Scientist: The target is the phage tail assembly chaperone from Marinobacterium, possibly one domain of it, and the binder is a 93-residue minibinder.

Target sequence: MADLTRDQVLTADDRKTKTVKVDEWGKGATLTVITWNAKQRDQFDTYVYETKDDDKNLRSLFVAISVIDPETRKQKFTLQDIEALNDKAEAPLTRLWEAAMELNPVLTSQFEEIAKNS

Starting binder, our first reference: SNNAVDFKSEEDAEAFEEIAESLIEILKYAGSEEGEELRRKLKEKYEKGEATLEDLLEALDFLLEVFGPKSGAPYLMLEWYKSKVEKLIEKQQ

A model of the two together, with the target as the first chain:
């Protein structure tokens, strides 16, 4: 099978998830993070481009985009939730952020792009 | 085998190597003589098995000044790597 059809591409299950324990928010509570689709990547990049420098928002932004309902795969938070997420306990937010980074690694080509546009 | 530190676990040694190799590559894009020299020094030490956790922190601190919060995801990755290196240093104590 060398060349995929349109339908094979569009129906392939190509996204991974991780379940993260967030006991601080409820006994036995979990949240699910997912590998980004093109829309999620665009959402992150657009926010960074349009928003003033506040590095504390980037972790909450990453989390807000990455966390989904495991059954529907819809984002659980919106970008309006970033400020509220910034007020949450640091430990569970960091666990979510780190799990999301593991699923959505930054490529060295992204550093190259920034260097070229400086 | 490419590090100067005797790690307690295979996972920690693999993390050290992953971070070191990534930083050597990222330093190519720092855009300065300082960055080029730091890359050469780190790469030489790493290849000889002489690189330390403090060598990684030095590179990370430099890169965080080059790739600040406006860098977006690259900045977050560097902060994540720094946190990992600091935790590894704590384990050595």
């Amino acid at each position: 099978m060398a060349d995929l059809t349109r339908d094979q591409v569009l129906t392939a299950d190509d996204r991974k998830t991780k379940t993260v324990k967030v006991d601080e928010w409820g006994k036995g509570a979990t949240l699910t993070v997912i590998t980004w689709n093109a829309k999620q990547r665009d959402q992150f990049d657009t926010y960074v481009y349009e928003t003033k420098d506040d590095d504390k928002n980037l972790r909450s932004l990453f989390v807000a985009i990455s966390v989904i309902d495991p059954e529907t795969r819809k984002q659980k938070f919106t970008l309006q939730d970033i400020e509220a997420l910034n007020d949450k306990a640091e430990a569970p937010l960091t666990r979510l952020w780190e799990a999301a980074m593991e699923l959505n690694p930054v490529l060295t080509s992204q550093f190259e792009e920034i260097a070229k546009n400086s | 085998s490419n590090n100067a530190v005797d790690f307690k676990s295979e996972e920690d040694a693999e993390a050290f190597e992953e971070i070191a190799e990534s930083l050597i590559e990222i330093l190519k894009y720092a855009g300065s003589e300082e960055g080029e020299e730091l890359r050469r020094k780190l790469k030489e030490k790493y290849e000889k098995g002489e690189a330390t956790l403090e060598d990684l922190l030095e590179a990370l601190d430099f890169l965080l000044e080059v790739f600040g919060p406006k860098s977006g995801a690259p900045y977050l990755m560097l902060e994540w790597y720094k946190s990992k290196v600091e935790k590894l240093i704590e384990k050595q104590q």

Colleague: Both the structures and the changes in binding discussed here are computed, the latter by a model that judges predicted interfaces; none of it is measured.

Scientist: Take the first mutant, then. It has two mutations in helix 4 of the binder, Tyr75 to His and Leu76 to Ile. How does it compare with the reference?

Colleague: The pair is disfavored by the calculation, so the starting design remains the reference. Binder Tyr75 hydrogen-bonds to target Asp55 and packs against it; His75 leaves Asp55 and rests on target Leu58 instead. Ile76 keeps Leu58, Phe62 and Trp97 and adds Met101, but gives up target Phe44. The lost hydrogen bond may be part of the cost, though the two mutations can't be separated.

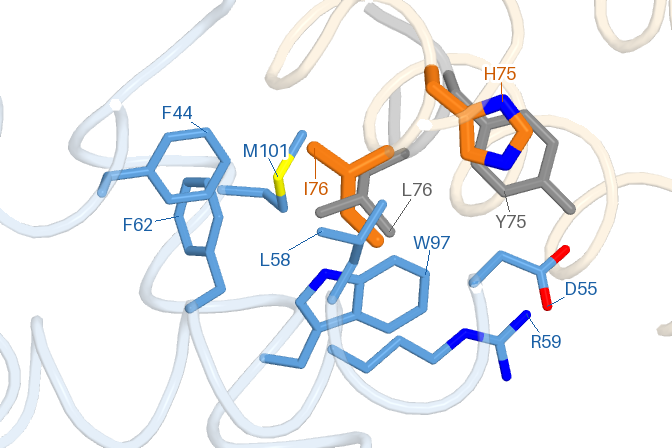
Close-up of Tyr75 to His and Leu76 to Ile, with the old side chains gray, the new ones orange and target residues including Asp55, Leu58 and Trp97 blue. These views use one predicted model apiece and draw its polar contacts as dashes; the text counts only contacts that most of the models share.

Scientist: Next is a single mutation in the loop before helix 4, Phe67 to Met. Both side chains are large and greasy.

Colleague: It is strongly disfavored, and the reference stands. Phe67 packs on target Phe111 and Ile114. With Met67 the model finds no placement it trusts, so there are no new contacts to read. Perhaps a flexible chain can't replace a flat aromatic ring here.

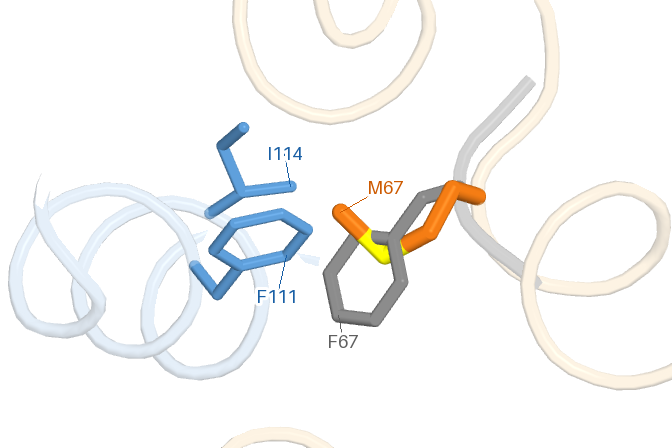
Close-up of Phe67 to Met, laid onto the reference's pose, with target Phe111 and Ile114.

Scientist: What about helix 1, with Glu25 to Gln and Tyr29 to Arg together?

Colleague: The calculation disfavors this mutant by a wide margin, and it is dropped. In the reference, Glu25 packs on target Thr108, while Tyr29 covers target Phe111 and Glu112. The mutant's interface can't be modelled with confidence. Arg29 gives up an aromatic ring that sits on Phe111, which may hurt, but Gln25 changes at the same time and the blame can't be assigned.

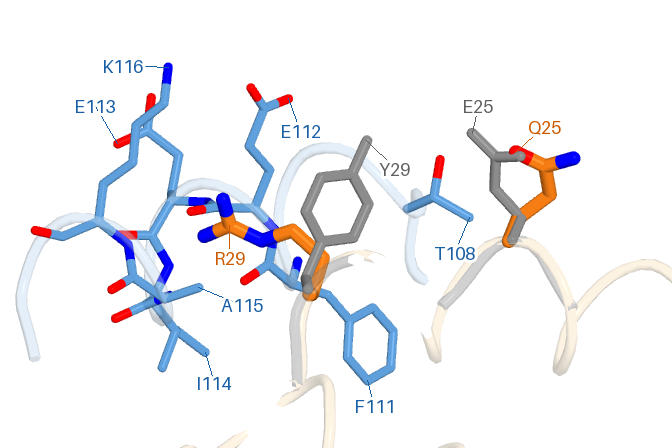
Close-up of Glu25 to Gln and Tyr29 to Arg, laid onto the reference's pose, with target residues including Thr108, Phe111 and Glu112.

Scientist: Now the start of helix 4: Ala73 to Lys with Pro74 to Met.

Colleague: Strongly disfavored again, with the reference unchanged. Ala73 is a small residue against target Phe44, and Pro74 touches target Val106, Gln110, Phe111 and Ile114. No reliable pose emerges for the double mutant. A long, charged lysine seems a poor match for Phe44, but this pair alone doesn't show which mutation does the damage.

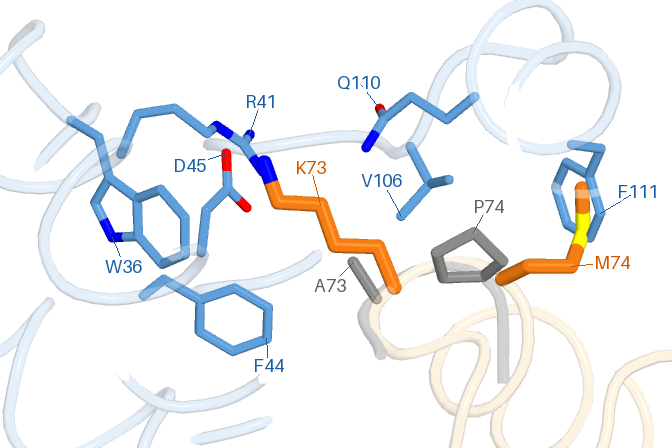
Close-up of Ala73 to Lys and Pro74 to Met, laid onto the reference's pose, with target residues including Phe44, Val106 and Phe111.

Scientist: Back to the loop, then. This mutant carries Phe67 to His and Lys70 to Phe.

Colleague: This one is heavily disfavored, and the reference holds. Phe67 has its hydrophobic partners, target Phe111 and Ile114, and Lys70 forms a salt bridge with target Asp53. The model can't place the mutant reliably. Phe70 has no charge to offer Asp53, and His67 is smaller and more polar than phenylalanine, so either mutation could contribute.

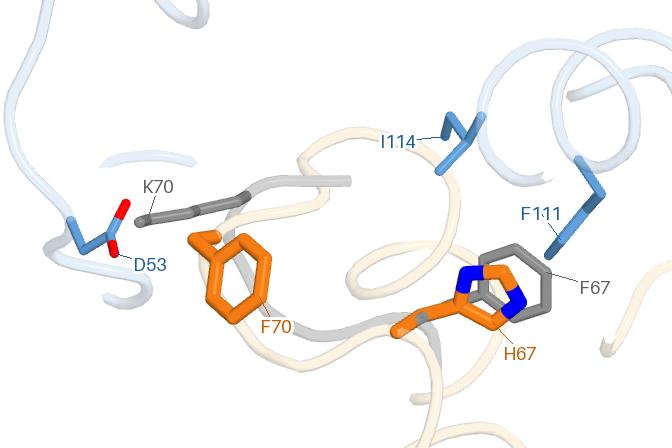
Close-up of Phe67 to His and Lys70 to Phe, laid onto the reference's pose, with target Asp53, Phe111 and Ile114.

Scientist: Does leucine do any better at 67? Here Phe67 to Leu comes with Trp80 to Val, further along helix 4.

Colleague: The calculation strongly disfavors the pair, and nothing is carried forward. Trp80 spreads over target Trp97, Met101 and Glu102, and valine is far too small to cover the same area. Leu67 also lacks the ring that meets Phe111 and Ile114. With no dependable pose, the two losses can't be weighed against each other.

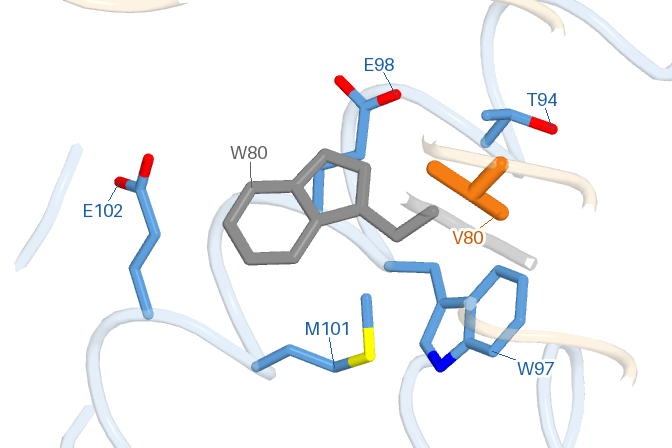
Close-up of Trp80 to Val, with target residues including Trp97, Met101 and Glu102.

Scientist: Here is one that separates an earlier pair: Pro74 to Met alone, with Ala73 left as it is.

Colleague: By itself it is strongly disfavored, so the reference keeps its proline. That mutation is therefore enough to cause a large loss, and the effect of Lys73 remains unknown. Pro74 touches target Val106, Gln110, Phe111 and Ile114, and the model has no confident replacement for those contacts. One possible reason is that methionine is much more flexible than proline.

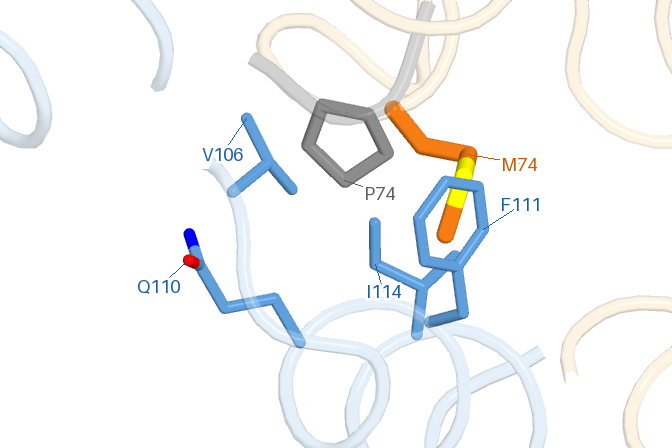
Close-up of Pro74 to Met, laid onto the reference's pose, with target Val106, Gln110, Phe111 and Ile114.

Scientist: The next mutant combines Ser71 to Ile, in the loop, with Leu76 to Glu, in helix 4.

Colleague: It is disfavored by a large margin, and the reference stays put. This time there is a pose to read, and it has shifted. Ile71 gains packing on target Phe111 and Ile114, where Ser71 has only a marginal contact with Ile114. Glu76 forms a salt bridge with target Arg59 and still touches Trp97, but loses Phe44, Leu58 and Phe62. Putting a charge among those hydrophobic residues probably costs more than the salt bridge returns, though Ile71 may share the blame.

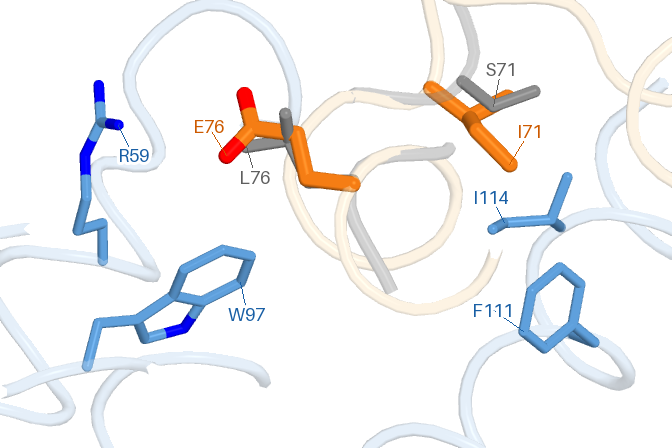
Close-up of Ser71 to Ile and Leu76 to Glu, with the old binder laid onto the new pose and target Arg59, Trp97, Phe111 and Ile114 drawn.

Scientist: And Gly72 to Asp, at the end of the loop, with Leu78 to Ile in helix 4?

Colleague: Strongly disfavored, with no change of reference. Gly72 lies at the edge of target Phe44, Val48 and Leu58, and Leu78 packs on target Phe111. The mutant gives no trustworthy pose. A negative charge beside three hydrophobic residues is a plausible problem, but Leu78 to Ile can't be cleared.

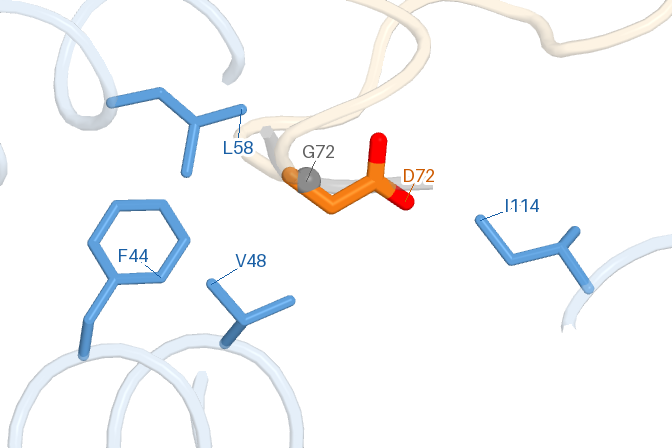
Close-up of Gly72 to Asp, laid onto the reference's pose, with target Phe44, Val48, Leu58 and Ile114.

Scientist: Suppose Ala73 becomes much larger: Ala73 to Phe, alone.

Colleague: It is disfavored, though less severely than many of the others, and the reference is kept. The contacts alone would suggest the opposite. Ala73 packs only on target Phe44, while Phe73 reaches Trp36, Arg41, Phe44, Phe62 and Val106. Elsewhere, binder Pro69 loses target Asp55. Perhaps fitting such a bulky ring strains the interface, but the contact list doesn't show that.

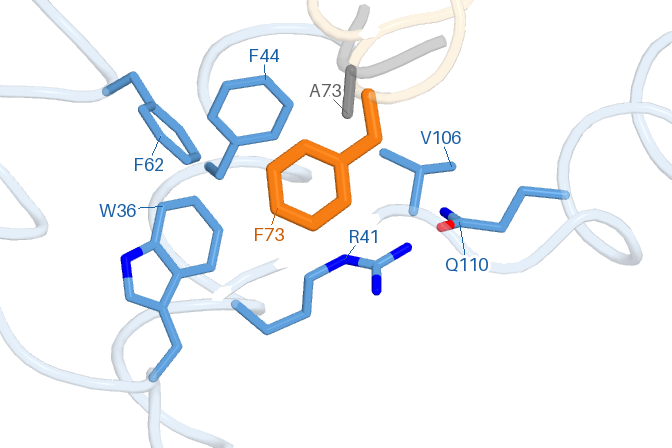
Close-up of Ala73 to Phe, with target residues including Trp36, Phe44, Phe62 and Val106.

Scientist: Position 74 again, this time with a compact side chain: Pro74 to Val.

Colleague: It is strongly disfavored, so proline stays in the reference. As with methionine, the model can't settle on a reliable interface. Valine is close to proline in size, so bulk is an unlikely explanation. Proline's rigid ring may be what matters against target Val106, Gln110, Phe111 and Ile114.

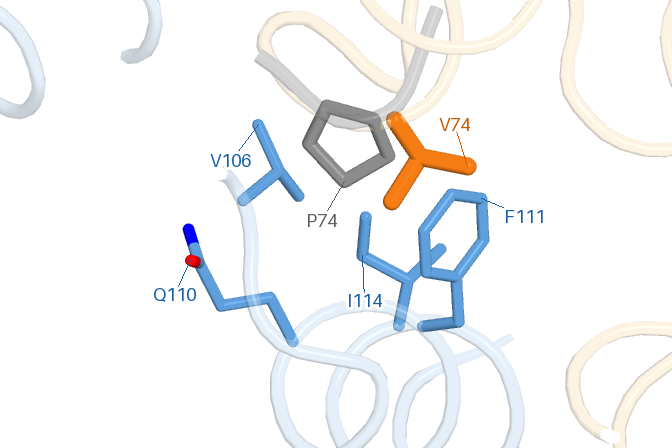
Close-up of Pro74 to Val, laid onto the reference's pose, with target Val106, Gln110, Phe111 and Ile114.

Scientist: And a polar residue at 67, Phe67 to Asn?

Colleague: The calculation rejects it by a large margin, leaving the reference as it was. Asn67 is small and polar where Phe67 covers target Phe111 and Ile114, and no dependable pose results. A hydrophobic patch like that offers little to an amide, which may be reason enough.

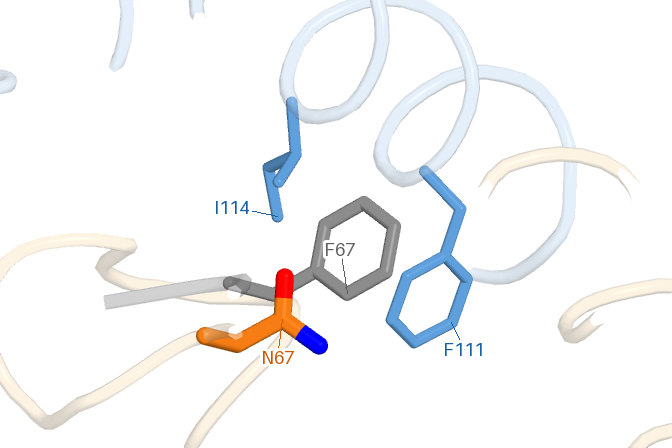
Close-up of Phe67 to Asn, with target Phe111 and Ile114.

Scientist: Leu78 faces an aromatic residue, so how does an aromatic partner fare? The mutation is Leu78 to Phe.

Colleague: Strongly disfavored; the reference retains leucine. Leu78 packs on target Phe111, and the model can't place Phe78 there with any confidence. The larger ring may simply not fit, even though its chemistry looks compatible.

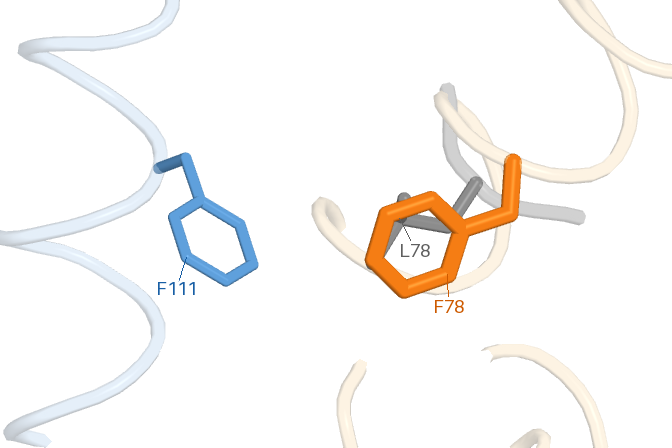
Close-up of Leu78 to Phe, with target Phe111.

Scientist: A very small change next, in the loop: Ser71 to Thr.

Colleague: It is disfavored, and the reference is unchanged. Thr71 does pack on target Ile114, which Ser71 only grazes. Binder Ala73, however, moves its contact from target Phe44 to Val106, while Tyr75 and Glu79 pick up Leu58 and Trp97. The contacts on balance don't explain the result.

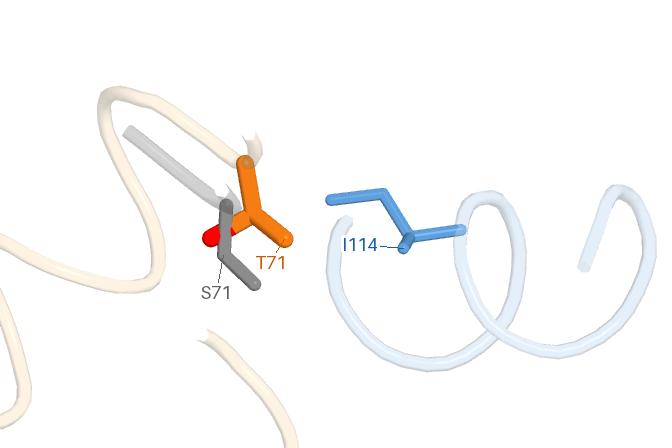
Close-up of Ser71 to Thr, with target Ile114.

Scientist: Then Leu76 to Tyr, a single mutation in helix 4.

Colleague: Disfavored, so leucine stays. Leu76 sits among target Phe44, Leu58, Phe62 and Trp97; Tyr76 holds on to only Leu58 and Phe62. New contacts from binder Ala73 to Val106 and Met77 to Met101 don't make up for it. Tyrosine is probably too large, and its hydroxyl too polar, for this greasy spot.

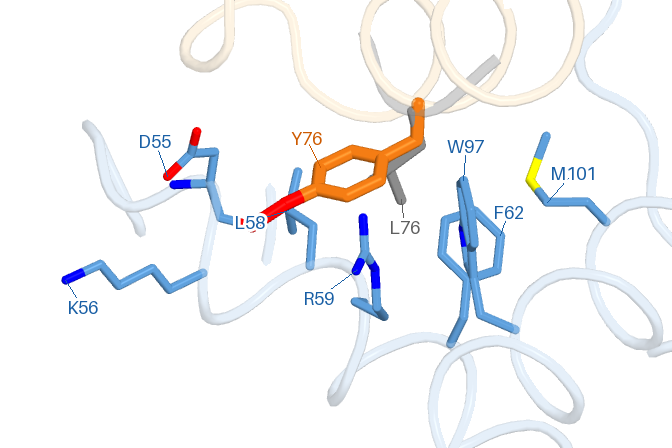
Close-up of Leu76 to Tyr, with target residues including Leu58, Phe62 and Trp97.

Scientist: One position along, Met77 to Gln swaps a greasy side chain for a polar one.

Colleague: This mutation is favored by the calculation, and the mutant becomes the new reference. Met77 packs on target Val106 and Phe111. Gln77 keeps both, adds Met101, and its side chain hydrogen-bonds to the backbone of Val106. That bond, which methionine can't make, is the likeliest gain. It outweighs some losses: Pro69 leaves Asp55, Ala73 leaves Phe44 and Pro74 leaves Ile114.

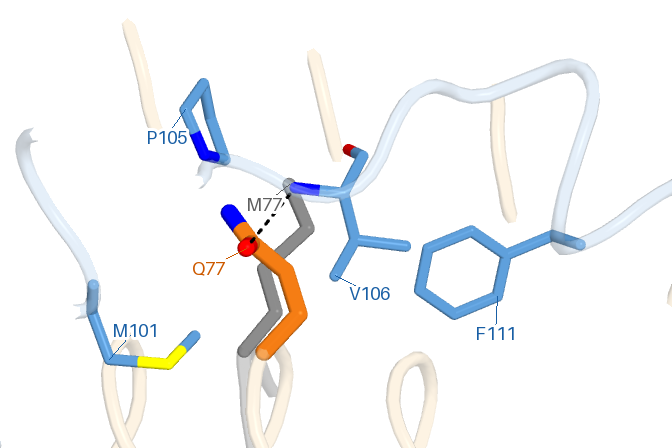
Close-up of Met77 to Gln, with target Met101, Pro105, Val106 and Phe111.

Scientist: With Gln77 in place, consider Phe67 to Leu together with Gly72 to Ser, both in the loop.

Colleague: The pair is strongly disfavored, so the Gln77 design remains the reference. Phe67 still packs on target Phe111 and Ile114 there, and Gly72 still skirts Phe44, Val48 and Leu58. No reliable pose comes out for the mutant. Leu67 loses the aromatic ring, which may matter, but Ser72 can't be ruled out as a cause.

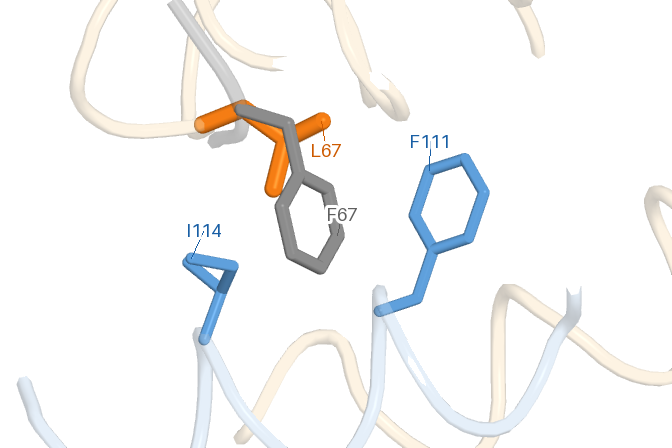
Close-up of Phe67 to Leu, laid onto the reference's pose, with target Phe111 and Ile114.

Scientist: And Leu78 to Tyr, on the same reference?

Colleague: Strongly disfavored, with the reference retained. Tyr78 fares like Phe78 did: the model has no confident way to set it against target Phe111. Both rings are larger than leucine, so limited space remains a reasonable guess.

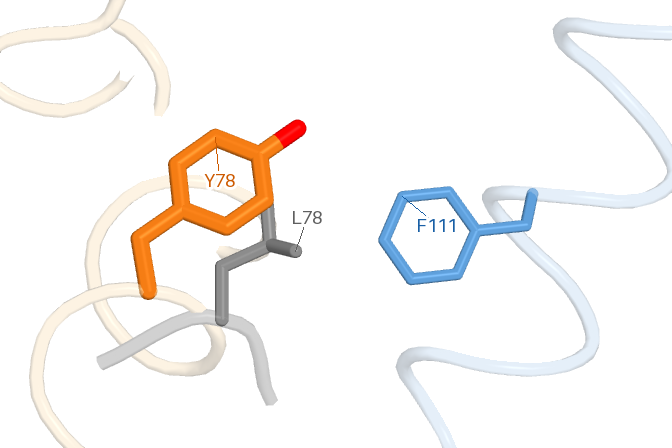
Close-up of Leu78 to Tyr, with target Phe111.

Scientist: Now two mutations further down helix 4, Trp80 to Tyr and Ser83 to Arg.

Colleague: The pair is favored, and it becomes the reference. Tyr80 keeps target Trp97, Glu98 and Met101, losing only Glu102. Ser83 has a hydrogen bond to target Glu98; Arg83 replaces it with a salt bridge and also packs on Thr94, Trp97 and Glu98. The opposite charges probably help, even with target Arg59 nearby as an unfavorable like charge. Still, the two mutations come together, so neither can claim the gain.

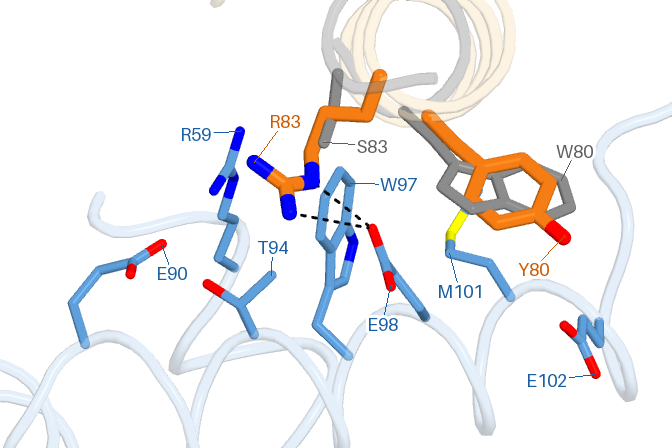
Close-up of Trp80 to Tyr and Ser83 to Arg, with target residues including Arg59, Trp97, Glu98 and Met101.

Scientist: Which design comes out on top overall?

Colleague: That last mutant, carrying Gln77, Tyr80 and Arg83. The calculation strongly favors it over the starting design.

Final binder sequence: SNNAVDFKSEEDAEAFEEIAESLIEILKYAGSEEGEELRRKLKEKYEKGEATLEDLLEALDFLLEVFGPKSGAPYLQLEYYKRKVEKLIEKQQ

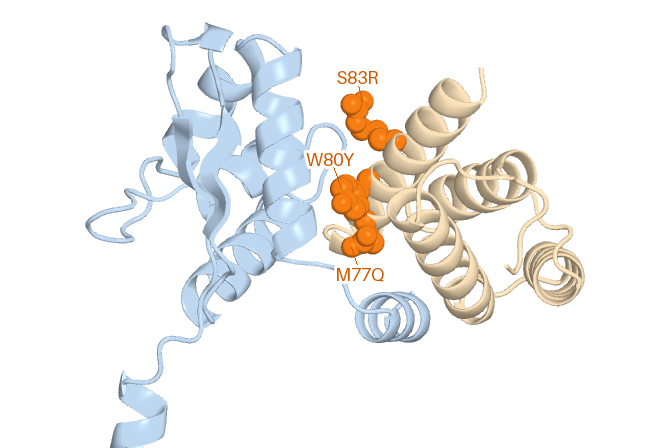
The whole final complex, with the target pale blue, the binder pale orange and the side chains that differ from the start shown as orange spheres.

Scientist: So what does this target want from a binder?

Colleague: The predictions favor a mostly hydrophobic face on helix 4 and the loop before it, with polar groups only where the target can answer them. Position 67 needs phenylalanine against target Phe111 and Ile114; methionine and asparagine each fail alone. Position 74 needs proline, since methionine and valine both fail alone. At 78, leucine suits Phe111, and the larger aromatics should be avoided.

Scientist: And the rest of helix 4?

Colleague: Leucine is the best choice tried at 76, among Phe44, Leu58, Phe62 and Trp97. Tyrosine is worse there, and isoleucine and glutamate appear only in losing pairs. Position 73 favors small alanine over phenylalanine, a reminder that more contacts don't guarantee a better prediction. Position 77 rewards glutamine, which can pack and also hydrogen-bond to the backbone of Val106. Near Glu98, tyrosine at 80 with arginine at 83 is favored as a pair.

Scientist: Where does doubt remain?

Colleague: In the loop, serine at 71 is preferred to threonine for no clear reason, and changes to Gly72 and Lys70 are tested only alongside others. The same goes for Glu25 and Tyr29 in helix 1. Keeping those residues is the cautious choice, not a proven need.